Engineer: A glutamate on one of the target's helices sits in the middle of this site, with binder side chains gathered around it. The target is a beta-lactamase hydrolase-like, phosphatase-like domain from an unclassified Oleiphilus, and the binder is a nanobody, numbered sequentially rather than by an antibody scheme.

Target: MDTKKLADNYVVSAQITVDDLDQIAAEGYELLVCNRPDDEAEGQTPFAEIEARAKELGLQVANLPFSGGQLKEEQVLEFASLMRQNLKTFAYCRTGNRCSIIWEESKKLS

Starting binder: QVQLVETGGGLVQAGGSLRLSCAASGNIISINVLGWYRQAPGKQRELVAAIDSDGLTTYADSVQGRFTISRDNAKNAVYLQMNSLTPEDTAVYFCNALEIPRSRGSAFEKYWGQGTQVTVSS

Predicted starting complex, target first:
């Protein structure tokens, strides 16, 4: 997995596979966030498959997808609400960049 | 399963006021974000206002200062006070809820109401 830690409880990642979720759960993550719309690339693992496996492993799952440059103010509010849970969070999109952008924007609300 | 029901829509003259209400019912766990969206004929649905469980709000620029969102967490209800209405505010207004699951292994759920018509005559 290609990851970057932005805070004690927030790690961002490039696209993951279903198999990566076993390691994510074993590392003690509690919340999985997807910021990537389905069907951006050929062969992209669908969110539904990631969601199904994450639920089996006991993770909370949030699907907050947006395309580059298309982040909406209500999505920032929704993400900020997730972050106030103070859960150990693993977020992914294509490269992790969208996950970083929404996180930075959510800090402006507090 | 959460059901959202909007009330308070109707016909009003320009410069007038309306208060919209939306209540959640059914198997409610925890509602984190409540909001109002609107869709005018031939336009895309757009955010009007949203409010989280701590009372943090966001408003569309076009309604800032005229509309006020509020919520009653005990009733899982959200309200929209709409003042200084103009014909451009004519739309179907939809209630929206984001529910965070209370048990591990669950996903966030978004719910939409059926909508309520607001018509502002000149």
């Amino acid at each position: 997995m290609d990851t970057k830690k932005l805070a004690d409880n927030y790690v961002v990642s490039a696209q993951i596979t279903v198999d990566d979720l076993d390691q994510i759960a074993a590392e003690g993550y509690e919340l999985l966030v997807c910021n990537r719309p389905d069907d951006e690339a050929e062969g992209q693992t669908p969110f539904a498959e990631i969601e199904a496996r994450a639920k089996e492993l006991g993770l909370q799952v949030a699907n907050l997808p947006f395309s580059g440059g298309q982040l909406k103010e209500e999505q920032v509010l929704e993400f900020a609400s997730l972050m106030r849970q103070n859960l150990k969070t693993f977020a992914y999109c294509r490269t992790g960049n969208r996950c970083s952008i929404i996180w930075e924007e959510s800090k402006k609300l507090s | 399963q959460v059901q959202l029901v909007e009330t308070g829509g109707g016909l009003v003259q320009a410069g007038g006021s309306l208060r919209l209400s939306c209540a959640a019912s059914g198997n409610i766990i925890s509602i984190n974000v409540l909001g109002w969206y609107r869709q005018a004929p031939g336009k895309q649905r757009e955010l009007v206002a949203a409010i989280d469980s701590d009372g943090l709000t966001t408003y569309a620029d076009s309604v800032q200062g005229r509309f006020t969102i509020s919520r009653d967490n005990a009733k899982n209800a959200v309200y929209l006070q709409m003042n200084s209405l103009t014909p451009e505010d004519t739309a179907v207004y939809f209630c929206n809820a984001l529910e965070i699951p209370r048990s591990r292994g669950s996903a966030f759920e978004k719910y939409w109401g059926q909508g309520t018509q607001v018509t502002v005559s000149s």

Analyst: That glutamate is the target's E78. The binder's CDR1, CDR2 and framework cover the helical face around it, from E73 to R84, while CDR3 runs alongside the target's strand at Q60 to A62. All structures and outcomes here come from computation, so they are plausible but untested by measurement.

Engineer: Each trial makes one mutation in the parent, the best design so far. What does F108P do in CDR3?

Analyst: It is predicted to weaken binding greatly. F108 makes a backbone hydrogen bond with target V61 and packs against A62 and L82. With proline, the binder has no reliable placement. Proline lacks both the amide hydrogen and the aromatic ring, so it probably undermines backbone pairing and packing together.

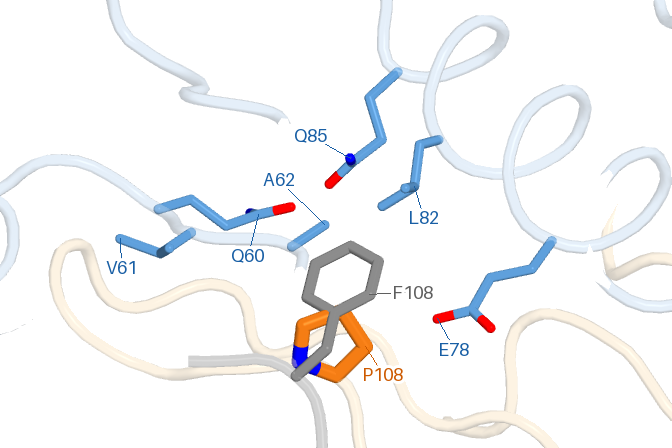
F108P near target V61, A62 and L82, with the old side chain gray, the new one orange and target residues blue. Dashes in these pictures mark polar contacts in a single prediction; only those that persist from model to model count as bonds in the text.

Engineer: What about G105A, in the same loop?

Analyst: This variant is predicted to bind worse. The glycine's backbone hydrogen bonds with that of target L59, whereas the alanine version finds no convincing fit. The loop may need glycine's flexibility or lack of bulk here.

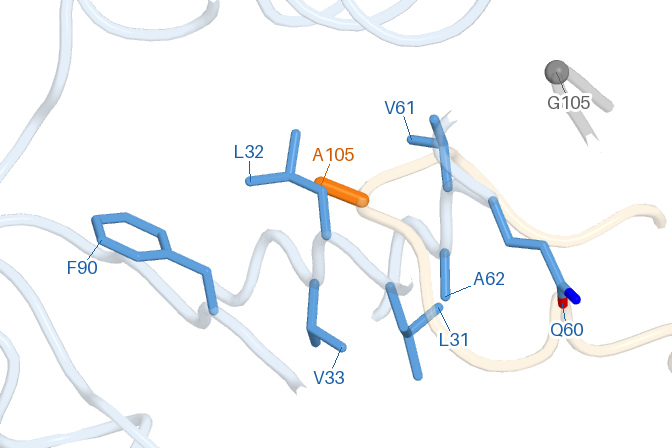
G105A laid onto the parent's pose, with target Q60, V61 and A62 among the residues drawn.

Engineer: And tryptophan at 108, F108W?

Analyst: Predicted binding is about the same. Tryptophan keeps the backbone bond to target V61 and the packing on A62 and L82, and also reaches L64 and E78. There seems to be room for a larger ring but no reward for it, so phenylalanine stays.

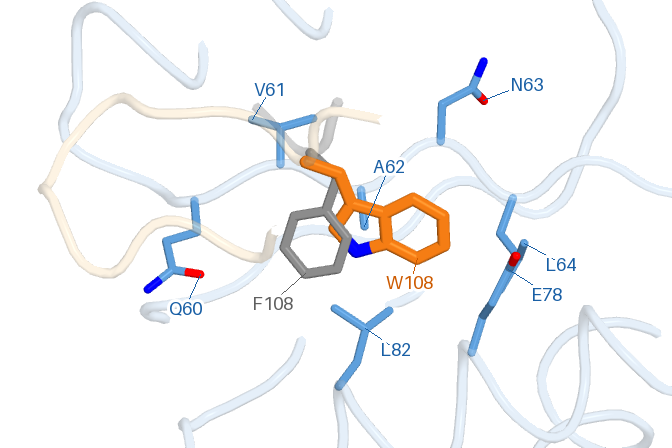
F108W with target V61, A62, L64, E78 and L82.

Engineer: How does T58S fare in CDR2?

Analyst: The mutation is predicted to diminish binding. The binder's T58 hydrogen bonds to target E73, and with serine the arrangement of the complex becomes uncertain. Serine retains a hydroxyl, so the missing methyl group is the likelier cause.

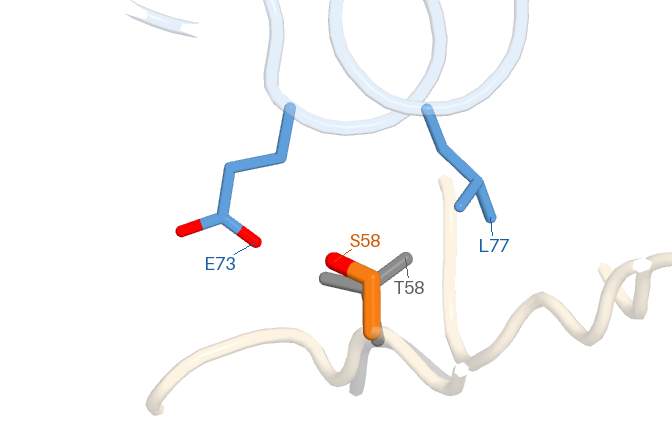
T58S beside target E73 and L77.

Engineer: Back in CDR3, what happens with R104F?

Analyst: It is predicted to bind worse. R104 rests against G58 in a target loop, and the phenylalanine variant has no dependable pose. A rigid, nonpolar ring may be a poor substitute for a flexible, charged chain at this edge of the site.

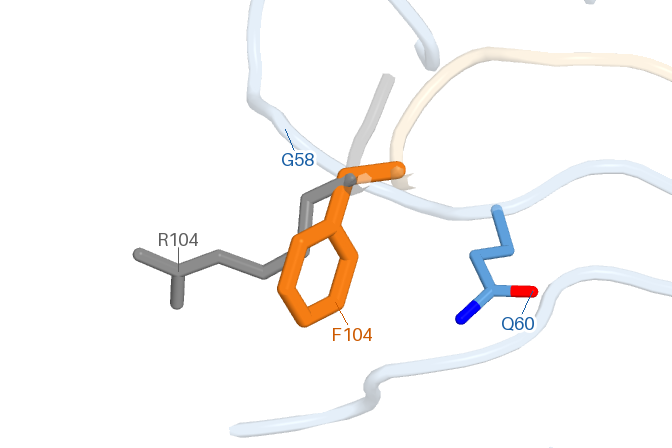
R104F near target G58 and Q60.

Engineer: And R104W?

Analyst: Tryptophan is predicted to weaken binding sharply. Arginine's contact with target G58 again gives way to an uncertain complex. The bulkier ring may be even harder to accommodate.

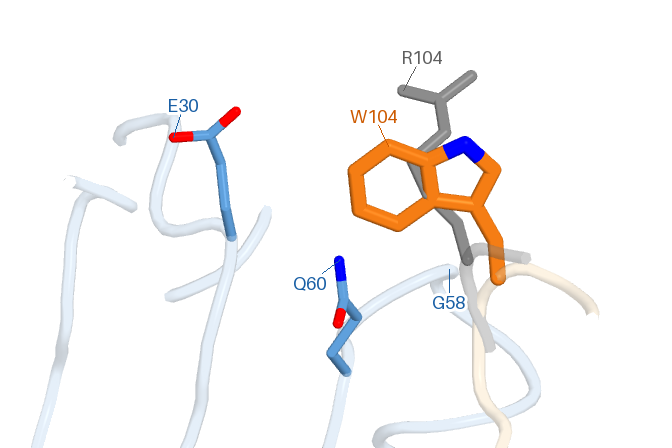
R104W with target E30, G58 and Q60.

Engineer: What does R104Y give?

Analyst: This too is predicted to diminish binding, though less than tryptophan. No well-defined contact replaces the one with target G58, so a hydroxyl does not rescue the ring. These trials cannot separate arginine's charge from its flexibility, but the parent keeps it.

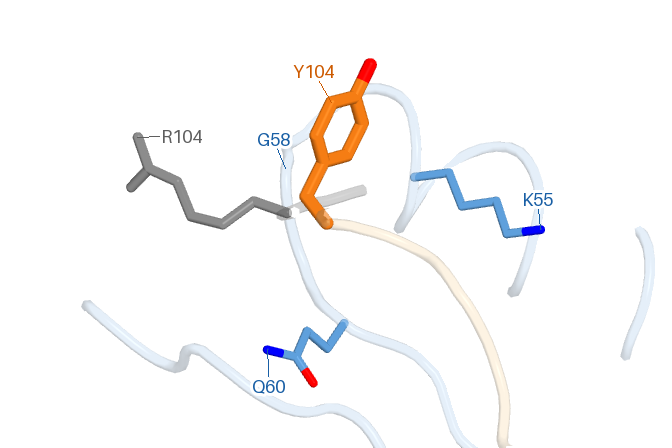
R104Y with target K55, G58 and Q60.

Engineer: What is the effect of T58V?

Analyst: It is predicted to strengthen binding. Threonine's hydrogen bond to target E73 is replaced by valine packing against the same residue. Valine keeps the branched shape without the hydroxyl, while serine does the reverse. Together they suggest that shape and nonpolar contact matter more here than the hydrogen bond. T58V joins the parent.

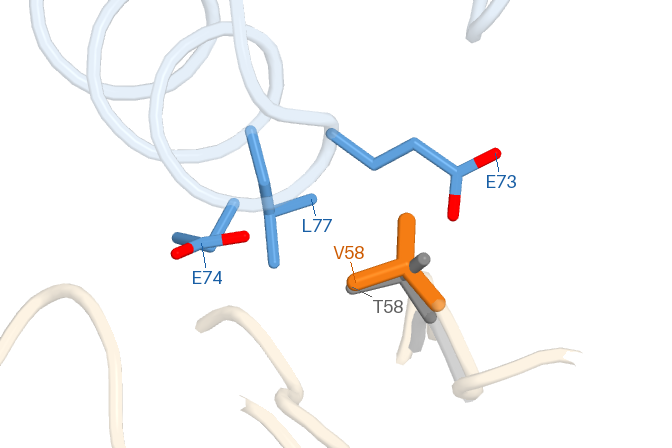
T58V with target E73, E74 and L77.

Engineer: Also in CDR2, what about D54Y?

Analyst: Binding is predicted to be essentially unchanged. D54 forms a salt bridge with target R84, and tyrosine packs against that arginine instead. Aromatic rings often sit well on arginine, which may offset the lost charge pair. The parent retains D54.

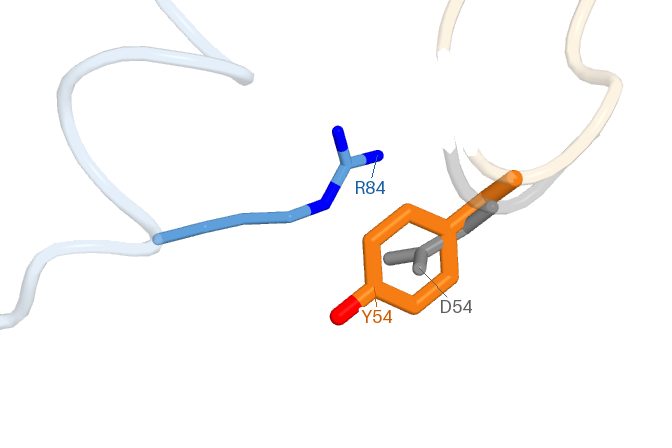
D54Y beside target R84.

Engineer: How does L98P do, at the start of CDR3?

Analyst: It is predicted to bind far worse. L98 lies against target E78, and the proline variant cannot be placed with confidence. Besides removing that packing, proline could distort the backbone that leads into the loop.

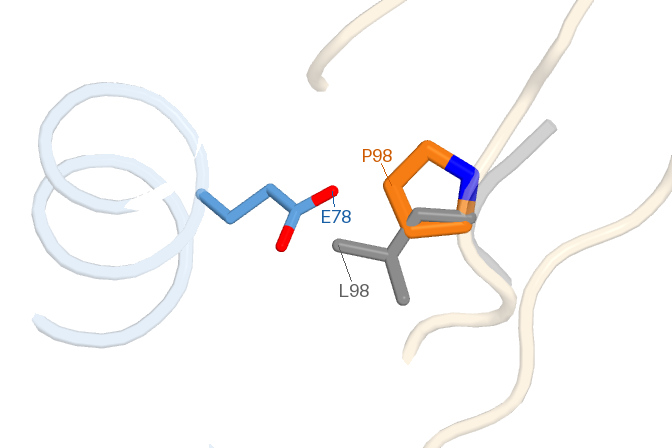
L98P beside target E78.

Engineer: And K110R, at the other end of that loop?

Analyst: Arginine is predicted to boost binding. Both side chains form a salt bridge with target E78, but arginine's broad, flat head may engage the carboxylate better. The binder's A107 also gains packing on target V61, which may contribute. The parent now carries T58V and K110R.

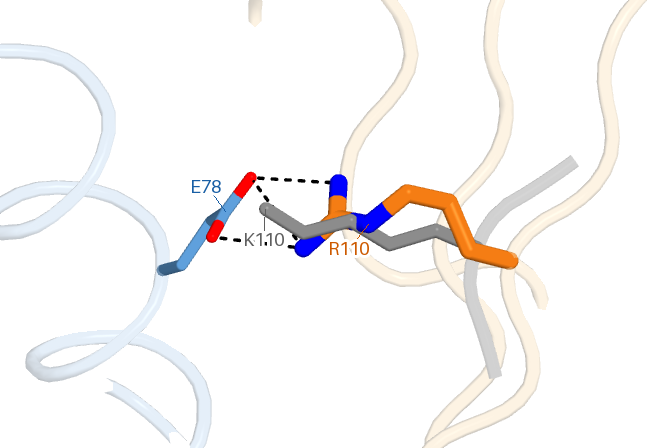
K110R beside target E78.

Engineer: In CDR1, what does V33I do?

Analyst: It is predicted to weaken binding. The binder's V33 packs on target E78, and isoleucine touches L77 and S81 as well. The added contacts do not explain the loss, though the larger side chain may crowd the helix.

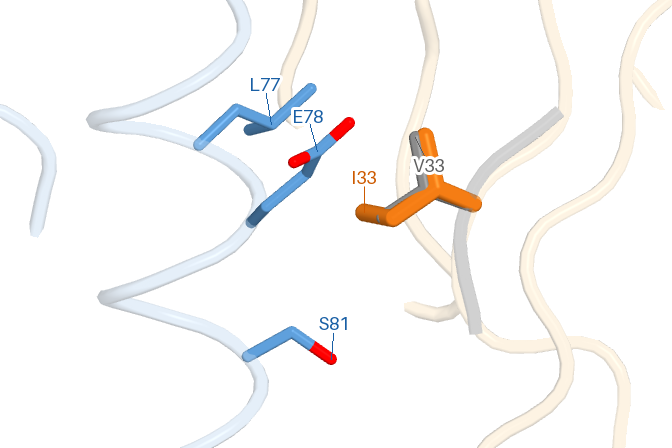
V33I with target L77, E78 and S81.

Engineer: What happens with D54W?

Analyst: Predicted binding holds roughly level. Like tyrosine, tryptophan trades the salt bridge with target R84 for packing against it, while the binder's A107 loses touch with target V61. Either an acid or a ring seems acceptable here, and D54 stays.

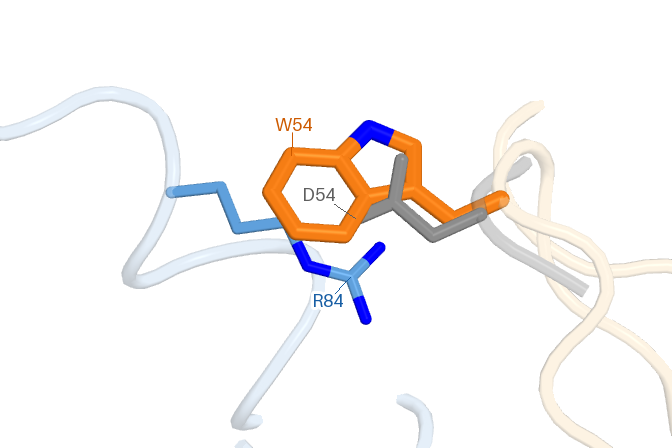
D54W beside target R84.

Engineer: How about G105Y?

Analyst: This mutation is predicted to diminish binding severely. In the current parent, G105 makes backbone hydrogen bonds with target G58 and L59, whereas tyrosine only leans on G58. The binder's S106 also loses its backbone bond to target V61, and A107 its packing there. The ring appears to push this stretch of CDR3 off the strand.

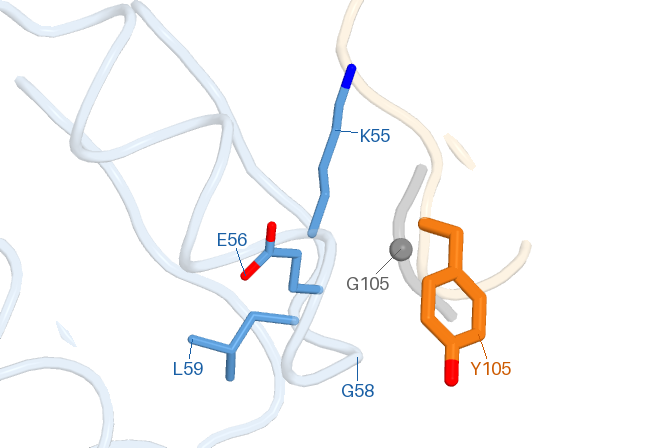
G105Y with target K55, E56, G58 and L59.

Engineer: And P101A, earlier in CDR3?

Analyst: It is predicted to bind about as well as the parent. Proline and alanine both only graze target Q60, but the loop rearranges. The binder's R104 and G105 lose their contacts with target G58, and A107 takes over from S106 in backbone bonding to V61. The exchange seems to even out, and the mutation is not kept.

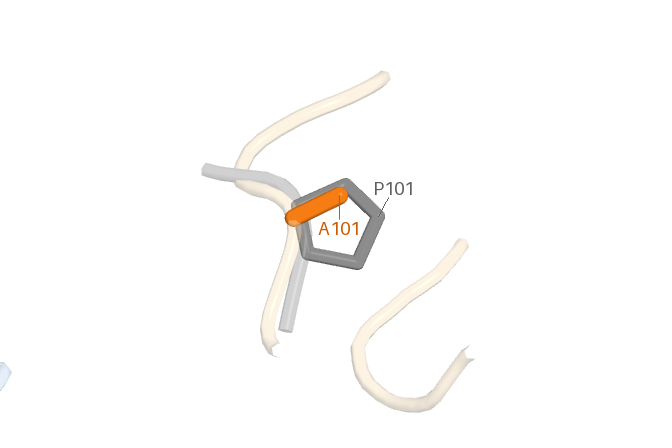
P101A, with no target residue close enough to be drawn.

Engineer: What does G105V give?

Analyst: Valine is predicted to weaken binding. It makes no lasting contact where glycine bonds to target G58 and L59, and the binder's S106 and F108 both lose their backbone bonds to V61. Since alanine, tyrosine and valine all fall short, the pairing probably depends on having no side chain here.

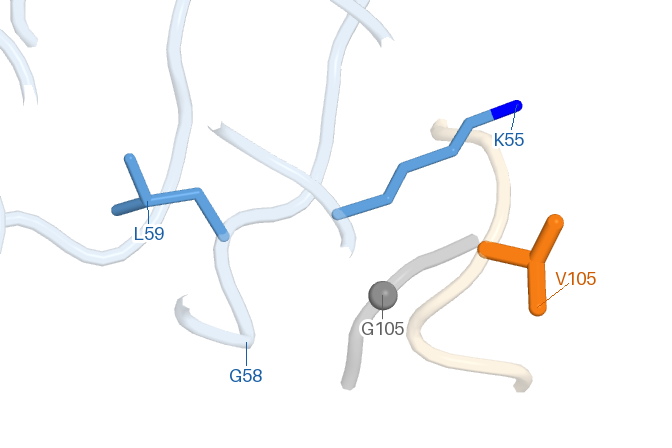
G105V with target K55, G58 and L59.

Engineer: How does N32Q fare in CDR1?

Analyst: No real change in binding is predicted. The binder's N32 hydrogen bonds to target S81, which the longer glutamine only brushes, and A107 loses its packing on target V61. Those contacts seem to count for little, and the parent is unchanged.

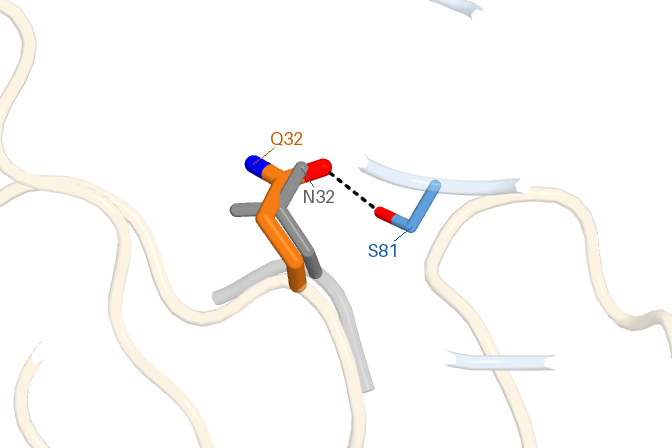
N32Q beside target S81.

Engineer: What about E99I in CDR3?

Analyst: This variant is predicted to bind better. Neither glutamate nor isoleucine holds a contact with the target, so the effect looks indirect. The binder's I100 shifts from target L82 to Q60, V33 gains packing on L77, and S106 gains a hydrogen bond to the backbone of L59, while R104 and G105 let go of target G58. Isoleucine may reshape the loop, or removing a negative charge may help near a glutamate-rich surface. E99I is carried forward.

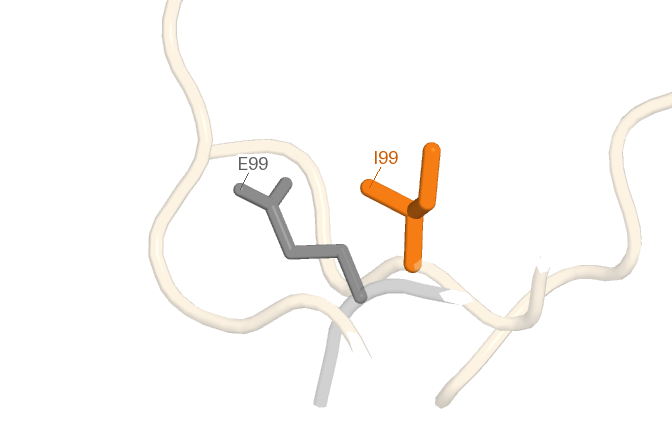
E99I, with no target residue near enough to be shown.

Engineer: And D52E in CDR2?

Analyst: It is predicted to weaken binding by a large margin. D52 packs on target L77 and forms a salt bridge with R84. Glutamate keeps both and adds packing and a hydrogen bond at S81. Elsewhere, the binder's I100 moves from target Q60 to S81 and L82, and P101 gains a backbone hydrogen bond to Q60. V33 loses target L77, and S106 loses its bond to L59. The longer side chain may nudge the whole binder out of position, although the contacts alone do not account for so large a drop.

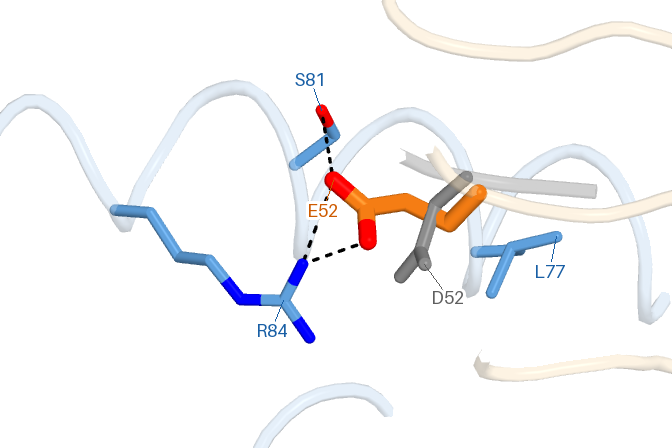
D52E with target L77, S81 and R84.

Engineer: Which design is best overall?

Analyst: The one carrying T58V, E99I and K110R. It is predicted to bind far better than the starting nanobody, and its interface is modelled with confidence.

Final binder: QVQLVETGGGLVQAGGSLRLSCAASGNIISINVLGWYRQAPGKQRELVAAIDSDGLTVYADSVQGRFTISRDNAKNAVYLQMNSLTPEDTAVYFCNALIIPRSRGSAFERYWGQGTQVTVSS

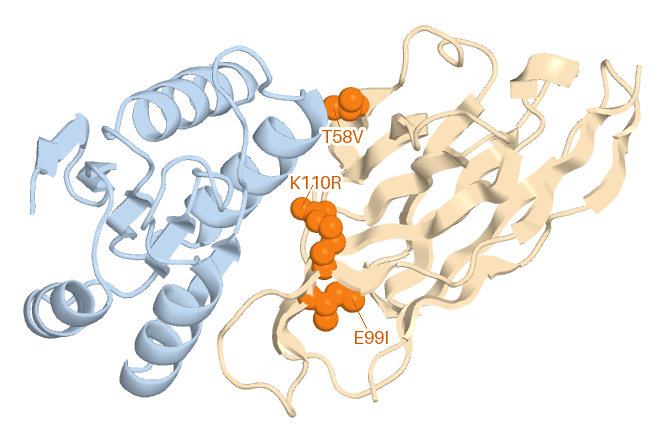
The final complex, with the target pale blue, the binder pale orange and the side chains that differ from the start as orange spheres.

Engineer: So what does this target want from a binder?

Analyst: On the helical face, the predictions favor a close fit with well-placed charges. Target E78 takes a salt bridge from arginine at binder position 110, with V33 and L98 packed against it. Target E73 and L77 suit a branched, nonpolar valine at 58, with the binder's L47 and L56 adding packing on that face. Target R84 pairs with a short aspartate at 52, while 54 accepts aspartate or an aromatic ring.

Along the strand, the predictions favor a CDR3 that can pair its backbone with target V61. That means glycine at 105, an aromatic residue at 108 against target A62 and L82, arginine at 104, and isoleucine rather than glutamate at 99. They disfavor proline at 98 or 108, rings at 104, serine at 58, replacing G105, and lengthening the binder's V33 or D52, even when the longer side chain touches more of the target.